Nanobody designs against an HTH marR-type domain-containing protein

Target, a bacterial HTH marR-type domain-containing protein: MHEKLPHSNREMFSLLSDLSRAVRCCQQEAVFCEDLTFSQFFILDLVAEKGQLRLSELHKILSVDKSTTTRLVSPLVKQGLVRRLKSNQDSRAITLALTKEGESVRKRVWACISRFVDVIQTGIPEKKRAEVYKGVKIFLHAMWNACAAGPCRV

Starting nanobody, numbered sequentially along the chain: QVQLQESGGGLVQAGESLRLSCAASGGTLSIRYMGWFRQAPGKEREFVASILSWSGSTYAMDFVKGRFTISRDNSKNTLYLQMNSLKPEDTAVYYCAAVSVTNVGGRRRAKPYWGQGTQVTVSS

Here is the predicted structure of the unmutated complex.
């Protein structure tokens, strides 16, 4: 402990807890049209960006285990949004690509996300929008710095 | 397991530039954050600058703002710190840090990794 801080540890913990719950709510609720989660939309968007994407790379990009990746992808395949492509080289090499319906759904979900983000921004006073965005960016880096500096040393 | 190796340190005159590199190897696809910290003799380690993997967002502390630029090579898993207009007070051991996030058994786990550091000495 060294210099005086503007907010107590209790205040900071409450802020972090509320932020975590707000983000989790968005990720757990189908708040976007088409009943897709943030993670499922991210998968569609990523596959679209790359054109084709190996399942093994998707698991690493998402930073989740392979079973979790399969659980996220399987509904997308079942809904006809993503298809699995056979590899001529190796039966264990599964590649993902968007279907035409997958591209269409991706665009509609992006429109829903855009409307959601617009509501967030309009909820911030116009004069403060740039300041709030910058403040959140600083806060995010501070959170990651704390993670990097290490866990409790006790 | 992620390994970090810093390079590019050395002895320079005030006003000169250096570019530090941090090569990451091992499980690098799960890295969500990389940053530079420094520790001067007799002082505590302090944050310098960082970059987030997803967005590419960067942030640098005010004491280096405008002089140091952090960047990352998308293809090589290498973090850089371009250090311009160096001052004697920038003399320190510079450490690369990364935070890896993986999902193990249904739980997300964040783990920090550190390099061994590279010495930067700025003489007046």
């Amino acid at each position: 402990m060294h210099e005086k801080l503007p907010h107590s540890n209790r205040e900071m913990f409450s802020l972090l807890s509320d932020l975590s719950r707000a983000v989790r709510c968005c990720q757990q609720e189908a708040v976007f049209c088409e009943d897709l989660t943030f993670s499922q939309f991210f998968i569609l968007d990523l596959v679209a960006e790359k054109g084709q994407l190996r399942l093994s790379e998707l698991h690493k990009i998402l930073s989740v285990d392979k079973s979790t990746t399969t659980r996220l992808v399987s509904p997308l395949v079942k809904q006809g949004l993503v298809r699995r492509l056979k590899s001529n080289q190796d039966s264990r090499a599964i590649t993902l690509a968007l279907t035409k319906e997958g591209e269409s759904v991706r665009k509609r979900v992006w429109a829903c996300i855009s409307r959601f983000v617009d509501v967030i921004q309009t909820g911030i006073p116009e004069k403060k929008r740039a300041e709030v965005y910058k403040g959140v960016k600083i806060f995010l880096h501070a959170m990651w710095n704390a993670c990097a500096a290490g866990p409790c040393r006790v | 397991q992620v390994q970090l190796q810093e390079s590019g340190g050395g002895l320079v005159q005030a006003g000169e530039s250096l570019r530090l590199s941090c090569a990451a190897s091992g499980g690098t696809l799960s890295i969500r954050y990389m940053g530079w910290f420094r520790q001067a003799p007799g002082k505590e380690r302090e944050f310098v600058a960082s970059i987030l993997s997803w967005s590419g967002s960067t942030y640098a502390m005010d004491f280096v703002k405008g002089r140091f630029t952090i960047s990352r090579d998308n293809s090589k898993n290498t973090l850089y710190l371009q250090m311009n207009s160096l001052k004697p007070e920038d003399t320190a051991v510079y450490y690369c840090a990364a935070v890896s996030v993986t999902n193990v058994g249904g739980r997300r786990r964040a783990k920090p990794y550190w390099g061994q550091g590279t010495q930067v000495t700025v003489s007046s």

All structures and outcomes here were computed, not measured.

The first design changed binder Ser57 to Leu in CDR2. The serine had hydrogen-bonded to target His141 through both backbone and side chain. Of the two, the starting nanobody and this variant, the better predicted binder was the variant, which became the template for further mutations. Leu57 kept the backbone bond and lay against target Lys137, while binder Leu29 and Ser30 gained contacts with the target's Glu57 to Ile61 stretch. The benefit may have come from either region.

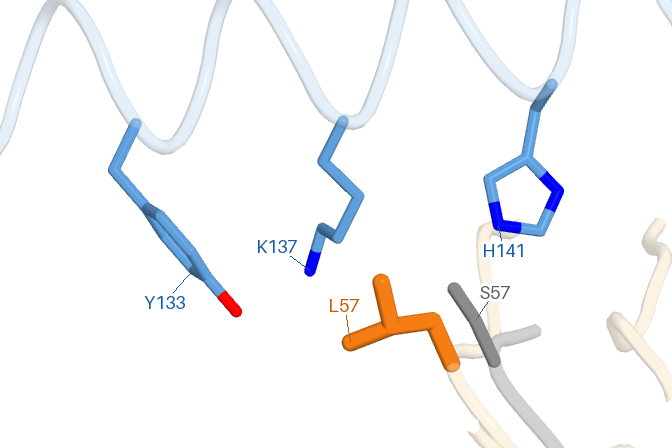
Ser57 to Leu, with the old side chain gray, the new one orange, and target Tyr133, Lys137 and His141 blue. Dashes in these pictures mark polar contacts in a single prediction; only those that persist from model to model count as bonds in the text.

Binder Leu29, in CDR1, rested against target Glu57, Lys60 and Ile61. Carrying Leu29 to Glu, the nanobody formed a weaker predicted interaction than the template, so leucine stayed. Glu29 touched only Lys60, and binder Arg108 lost its packing against target Ser63. A carboxylate was probably a poor match for nonpolar Ile61 and negatively charged Glu57.

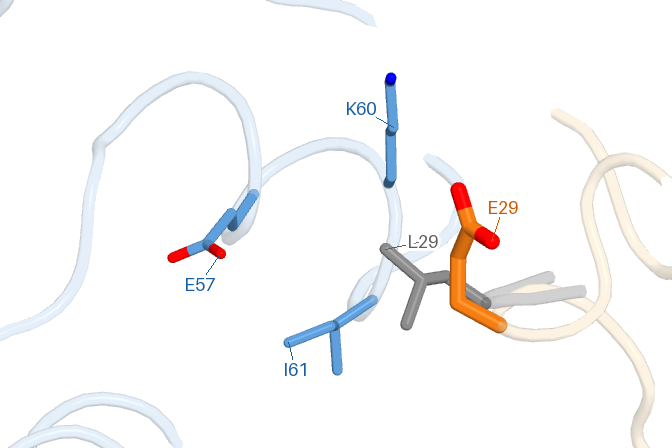
Leu29 to Glu, with target Glu57, Lys60 and Ile61.

The next design combined binder Arg32 to Val and Tyr33 to Met in CDR1 with Tyr59 to His in CDR2. Arg32 had hydrogen-bonded to the target's Ile61 backbone and Ser63 and leaned on Trp144. Tyr33 had covered target Trp144, Asn145 and Ala148, bonding to Asn145, and Tyr59 had touched target Ile138 and His141. Together the mutations greatly hurt predicted binding and were dropped. No reliable binding arrangement emerged, and no single mutation could be blamed.

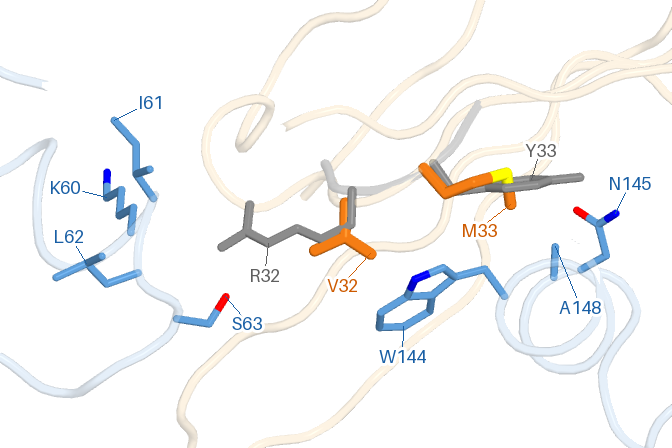
Arg32 to Val and Tyr33 to Met, with target Ile61, Ser63, Trp144, Asn145 and Ala148.

Binder Leu52 to Phe altered a CDR2 residue nestled among target Leu140, His141 and Trp144. Between template and variant, the template was by far the better predicted binder and was kept. The variant could not be placed with confidence, perhaps because the rigid ring was too large for the space leucine filled.

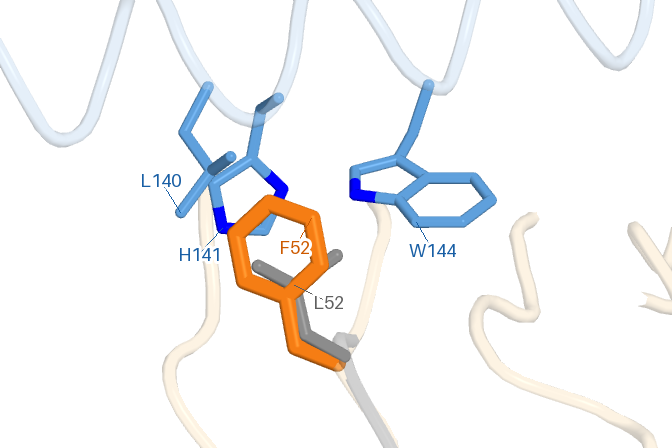
Leu52 to Phe, overlaid on the template's pose, with target Leu140, His141 and Trp144.

Binder Arg32 to Ile, Tyr33 to Gln and Val99 to His came together. All three original residues touched target Trp144, and Val99, in CDR3, also met target Cys147 and Ala148. With these mutations, the modelled interaction was far weaker than that of the template, which stayed. The binding geometry was uncertain. Disrupted packing around Trp144 was a plausible cause, though the individual effects were not separated.

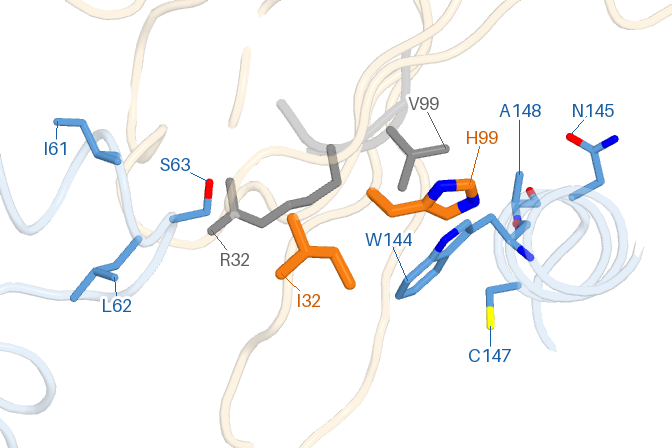
Arg32 to Ile and Val99 to His, with target Ile61, Ser63, Trp144, Cys147 and Ala148.

Binder Arg32 to Lys was paired with Asn103 to Phe in CDR3. Arg32 had bridged target Ile61, Ser63 and Trp144, and Asn103 had touched target loop residues Val64 and Asp65. The pair helped predicted binding, and this design became the template. Lys32 lost the Ser63 bond but kept the other contacts, while Phe103 spread across Ser63, Val64 and Asp65. The ring may have covered the loop better, but neither mutation was tested alone.

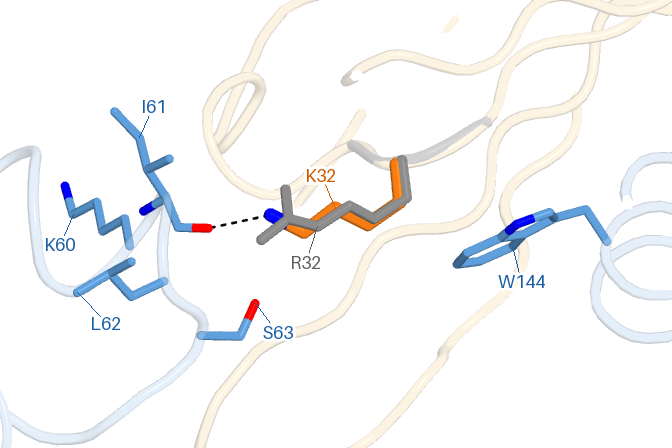
Arg32 to Lys, with target Lys60, Ile61, Leu62, Ser63 and Trp144.

Another design joined binder Trp54 to Tyr in CDR2 with Thr102 to Glu and Ala110 to Val in CDR3. Trp54 had rested on target Phe42, while Thr102 and Ala110 only grazed target Ser63 and Arg153, respectively. Neither variant nor template was clearly the better predicted binder, so the template stood. Tyr54 still met Phe42, Glu102 remained peripheral, and Val110 reached target Cys147. Either aromatic ring seemed adequate beside Phe42.

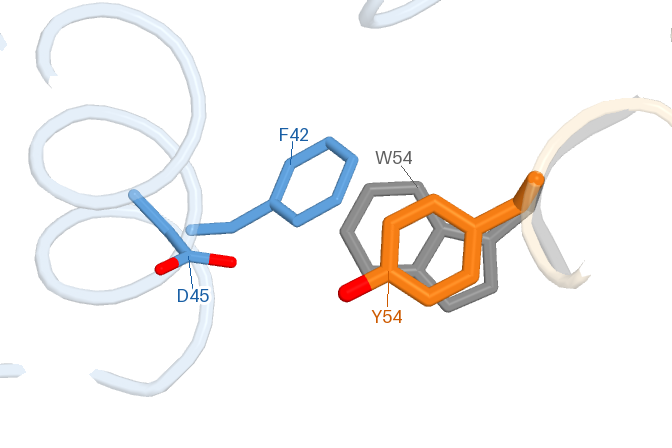
Trp54 to Tyr, with target Phe42 and Asp45.

Binder Arg108, in CDR3, hydrogen-bonded to the backbones of target Leu62 and Ser63 and packed against Ser63. Carrying Arg108 to Gln, the nanobody roughly matched the template in predicted binding and did not replace it. Gln108 kept the Ser63 contacts but lost the Leu62 bond, and binder Trp54 picked up target Leu46. The positive charge appeared dispensable, since an amide can also donate hydrogen bonds.

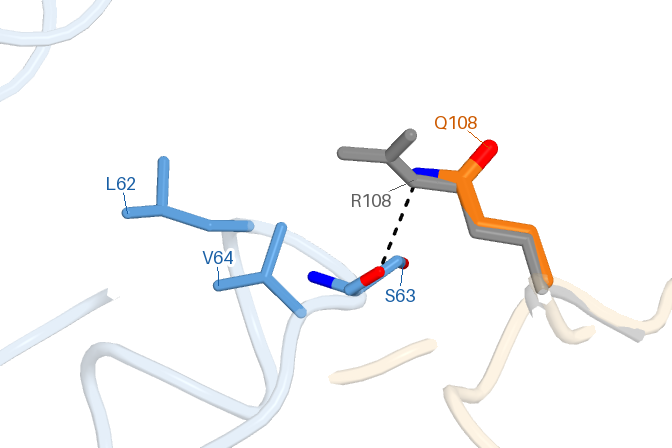
Arg108 to Gln, with target Leu62, Ser63 and Val64.

Binder Val101, in CDR3, sat against target Ser63 and Trp144, its backbone bonded to Ser63. Val101 to Phe was evaluated and hurt predicted binding, so valine stayed. Phe101 touched both residues but lost the hydrogen bond, and binder Ser30 and Arg108 lost their bonds to target Lys60 and Leu62, respectively. The bulky ring probably nudged the binder away from this stretch.

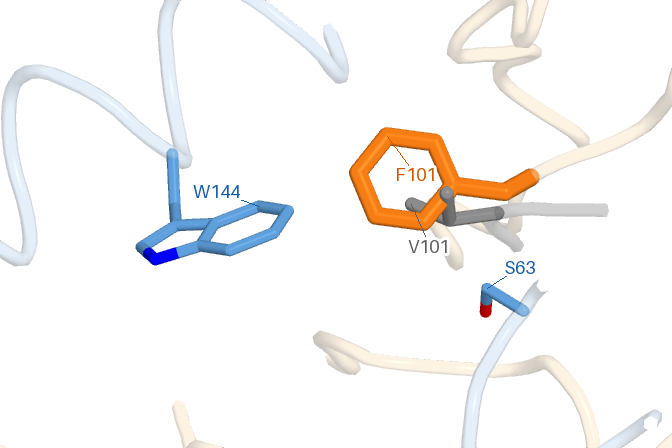
Val101 to Phe, with target Ser63 and Trp144.

Binder Tyr33 to Arg, Tyr59 to Leu and Phe103 to His followed. The tyrosines had lined the target helix from Ile138 to Ala148, and Phe103 had covered the target loop from Ser63 to Asp65. Of the two designs, the template was predicted to bind far better and was retained. The variant had no dependable placement. Losing aromatic packing on both surfaces may have been responsible.

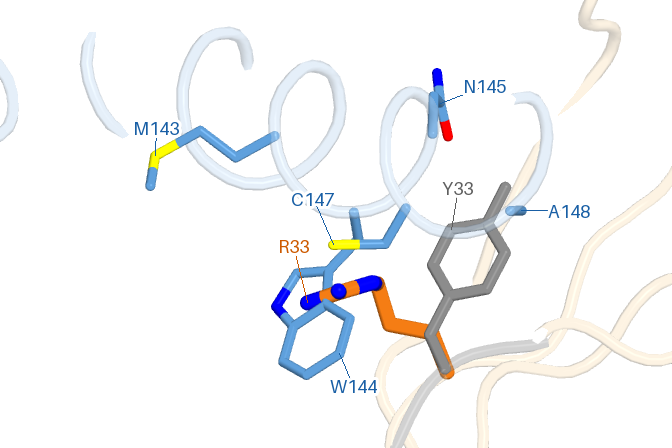
Tyr33 to Arg, overlaid on the template's pose, with target Trp144, Asn145 and Ala148.

Binder Ser50 to Phe in CDR2 was combined with Pro112 to Leu in CDR3. Ser50 had hydrogen-bonded to target His141, and Pro112 had touched target Ala148. With both mutations, the computed interaction was far weaker than the template's, and they were discarded. No convincing complex formed in the model. Phenylalanine could not supply serine's hydroxyl bond, and either larger side chain might have crowded the helix.

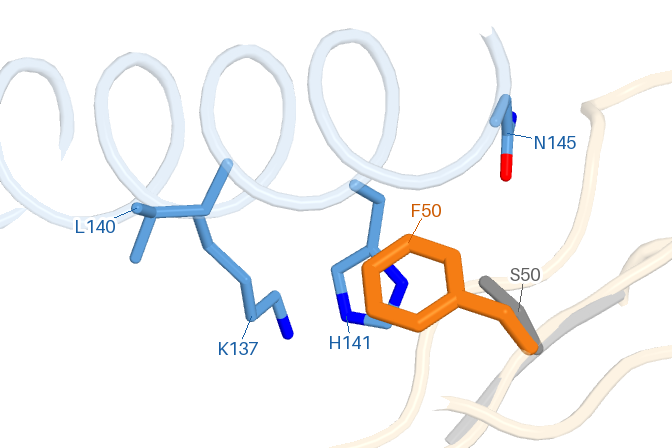
Ser50 to Phe, overlaid on the template's pose, with target Lys137, Leu140, His141 and Asn145.

Binder Ser30 to Asn, in CDR1, came with Tyr59 to Ala. Ser30 had bonded to the target's Lys60 backbone, and Tyr59 had spanned target Ile138 and His141. The pair hurt predicted binding and was not kept. Asn30 preserved the bond, whereas Ala59 no longer reached Ile138. That lost packing was the likelier cause, though not isolated, and relief of a like-charge approach between binder Lys65 and target Lys134 evidently did not compensate.

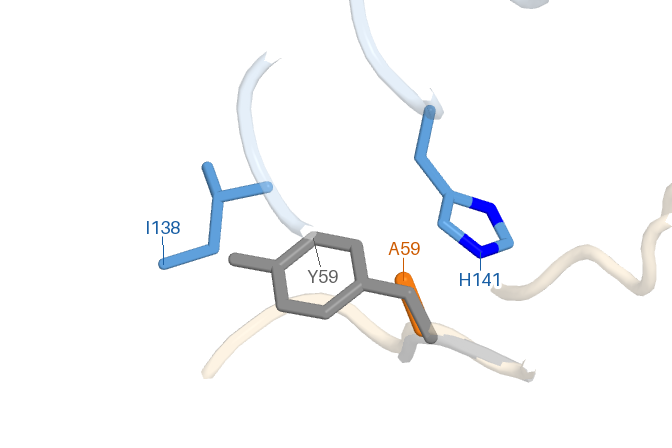
Tyr59 to Ala, with target Ile138 and His141.

The next design combined binder Trp54 to Tyr, Leu57 to Ser and Arg108 to Gln. On the target, Trp54 had touched Phe42, Leu57 had met Lys137 and His141, and Arg108 had held Leu62 and Ser63. Between template and variant, the better predicted binder was the variant, which became the template. Tyr54 and Gln108 kept their predecessors' contacts, Ser57 traded Lys137 packing for its side-chain bond to His141, and the backbone of binder Thr58 bonded to Lys137. These bonds may have helped, but leucine had earlier outperformed serine, so the preference at 57 may depend on the other mutations.

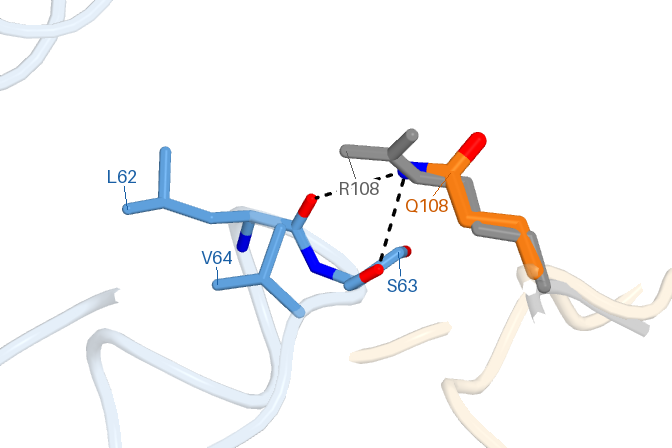
Arg108 to Gln in the combined design, with target Leu62, Ser63 and Val64.

Binder Val101 to Ile altered the residue lying against target Ser63 and Trp144. Carrying it, the nanobody formed a predicted interaction about equal to that of the template, which stayed. Ile101 kept the packing and the backbone bond to Ser63, suggesting room for a slightly larger branched side chain.

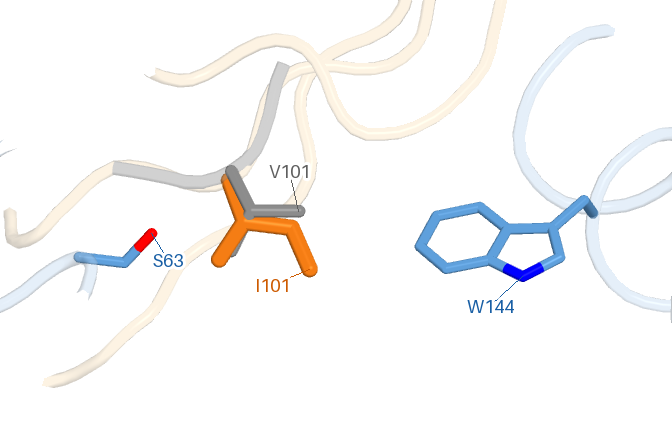
Val101 to Ile, with target Ser63 and Trp144.

Binder Tyr33 to Thr, Tyr59 to Phe and Ala110 to Asp were tried together. On the target, Tyr33 had engaged Trp144, Asn145 and Ala148, Tyr59 had covered Ile138 and His141, and the Ala110 backbone had bonded to Arg153. The combination greatly hurt predicted binding and was dropped. Thr33 touched only Trp144, Phe59 kept its packing, and Asp110 made no lasting contact. Binder Ser30, Thr58 and Val101 lost hydrogen bonds, although Lys32 gained one to target Ser63. This pointed toward positions 33 and 110 without separating them.

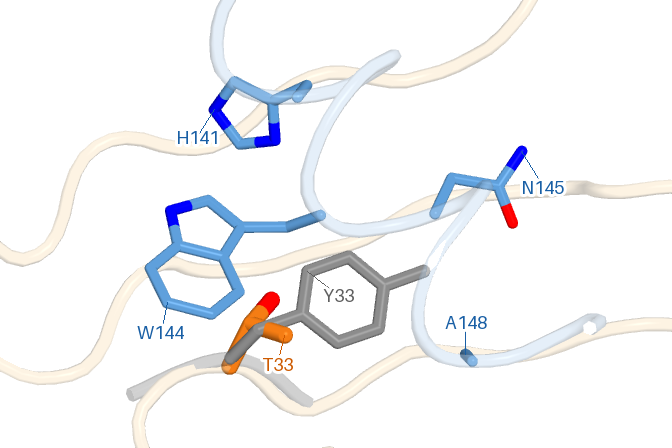
Tyr33 to Thr, with target His141, Trp144, Asn145 and Ala148.

The best design overall carried Arg32 to Lys, Trp54 to Tyr, Asn103 to Phe and Arg108 to Gln. It was predicted to bind far better than the starting nanobody, with a confidently modelled interface.

Final sequence: QVQLQESGGGLVQAGESLRLSCAASGGTLSIKYMGWFRQAPGKEREFVASILSYSGSTYAMDFVKGRFTISRDNSKNTLYLQMNSLKPEDTAVYYCAAVSVTFVGGRQRAKPYWGQGTQVTVSS

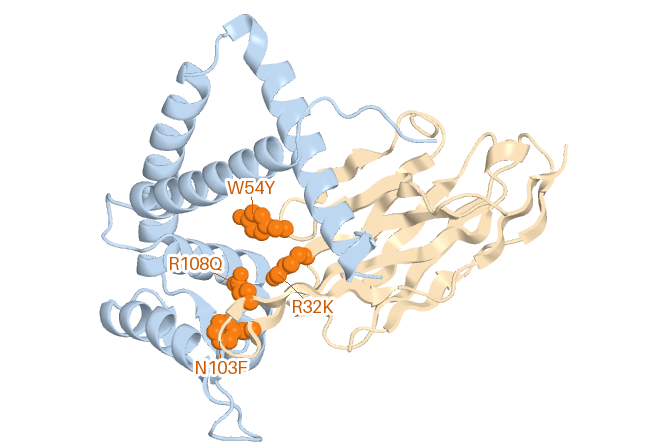
The final complex, with the target pale blue, the binder pale orange, and side chains that differ from the start as orange spheres.

The predictions favored a binder that gripped two target surfaces. Along the helix bearing target His141 and Trp144, they favored binder Tyr33 for packing and hydrogen bonding, aliphatic Leu52 and Val99, small polar Ser50, and an aromatic ring at 59. Along target Glu57 to Asp65, they favored nonpolar Leu29, a long positive side chain at 32, valine or isoleucine at 101, Phe103 alongside Lys32, and hydrogen-bond donors at 30 and 108. Either tryptophan or tyrosine at binder position 54 suited target Phe42. The clearest things to avoid were glutamate at 29 and phenylalanine at 52 or 101. Every design that replaced Tyr33 also fared far worse in prediction, though always in company with other mutations.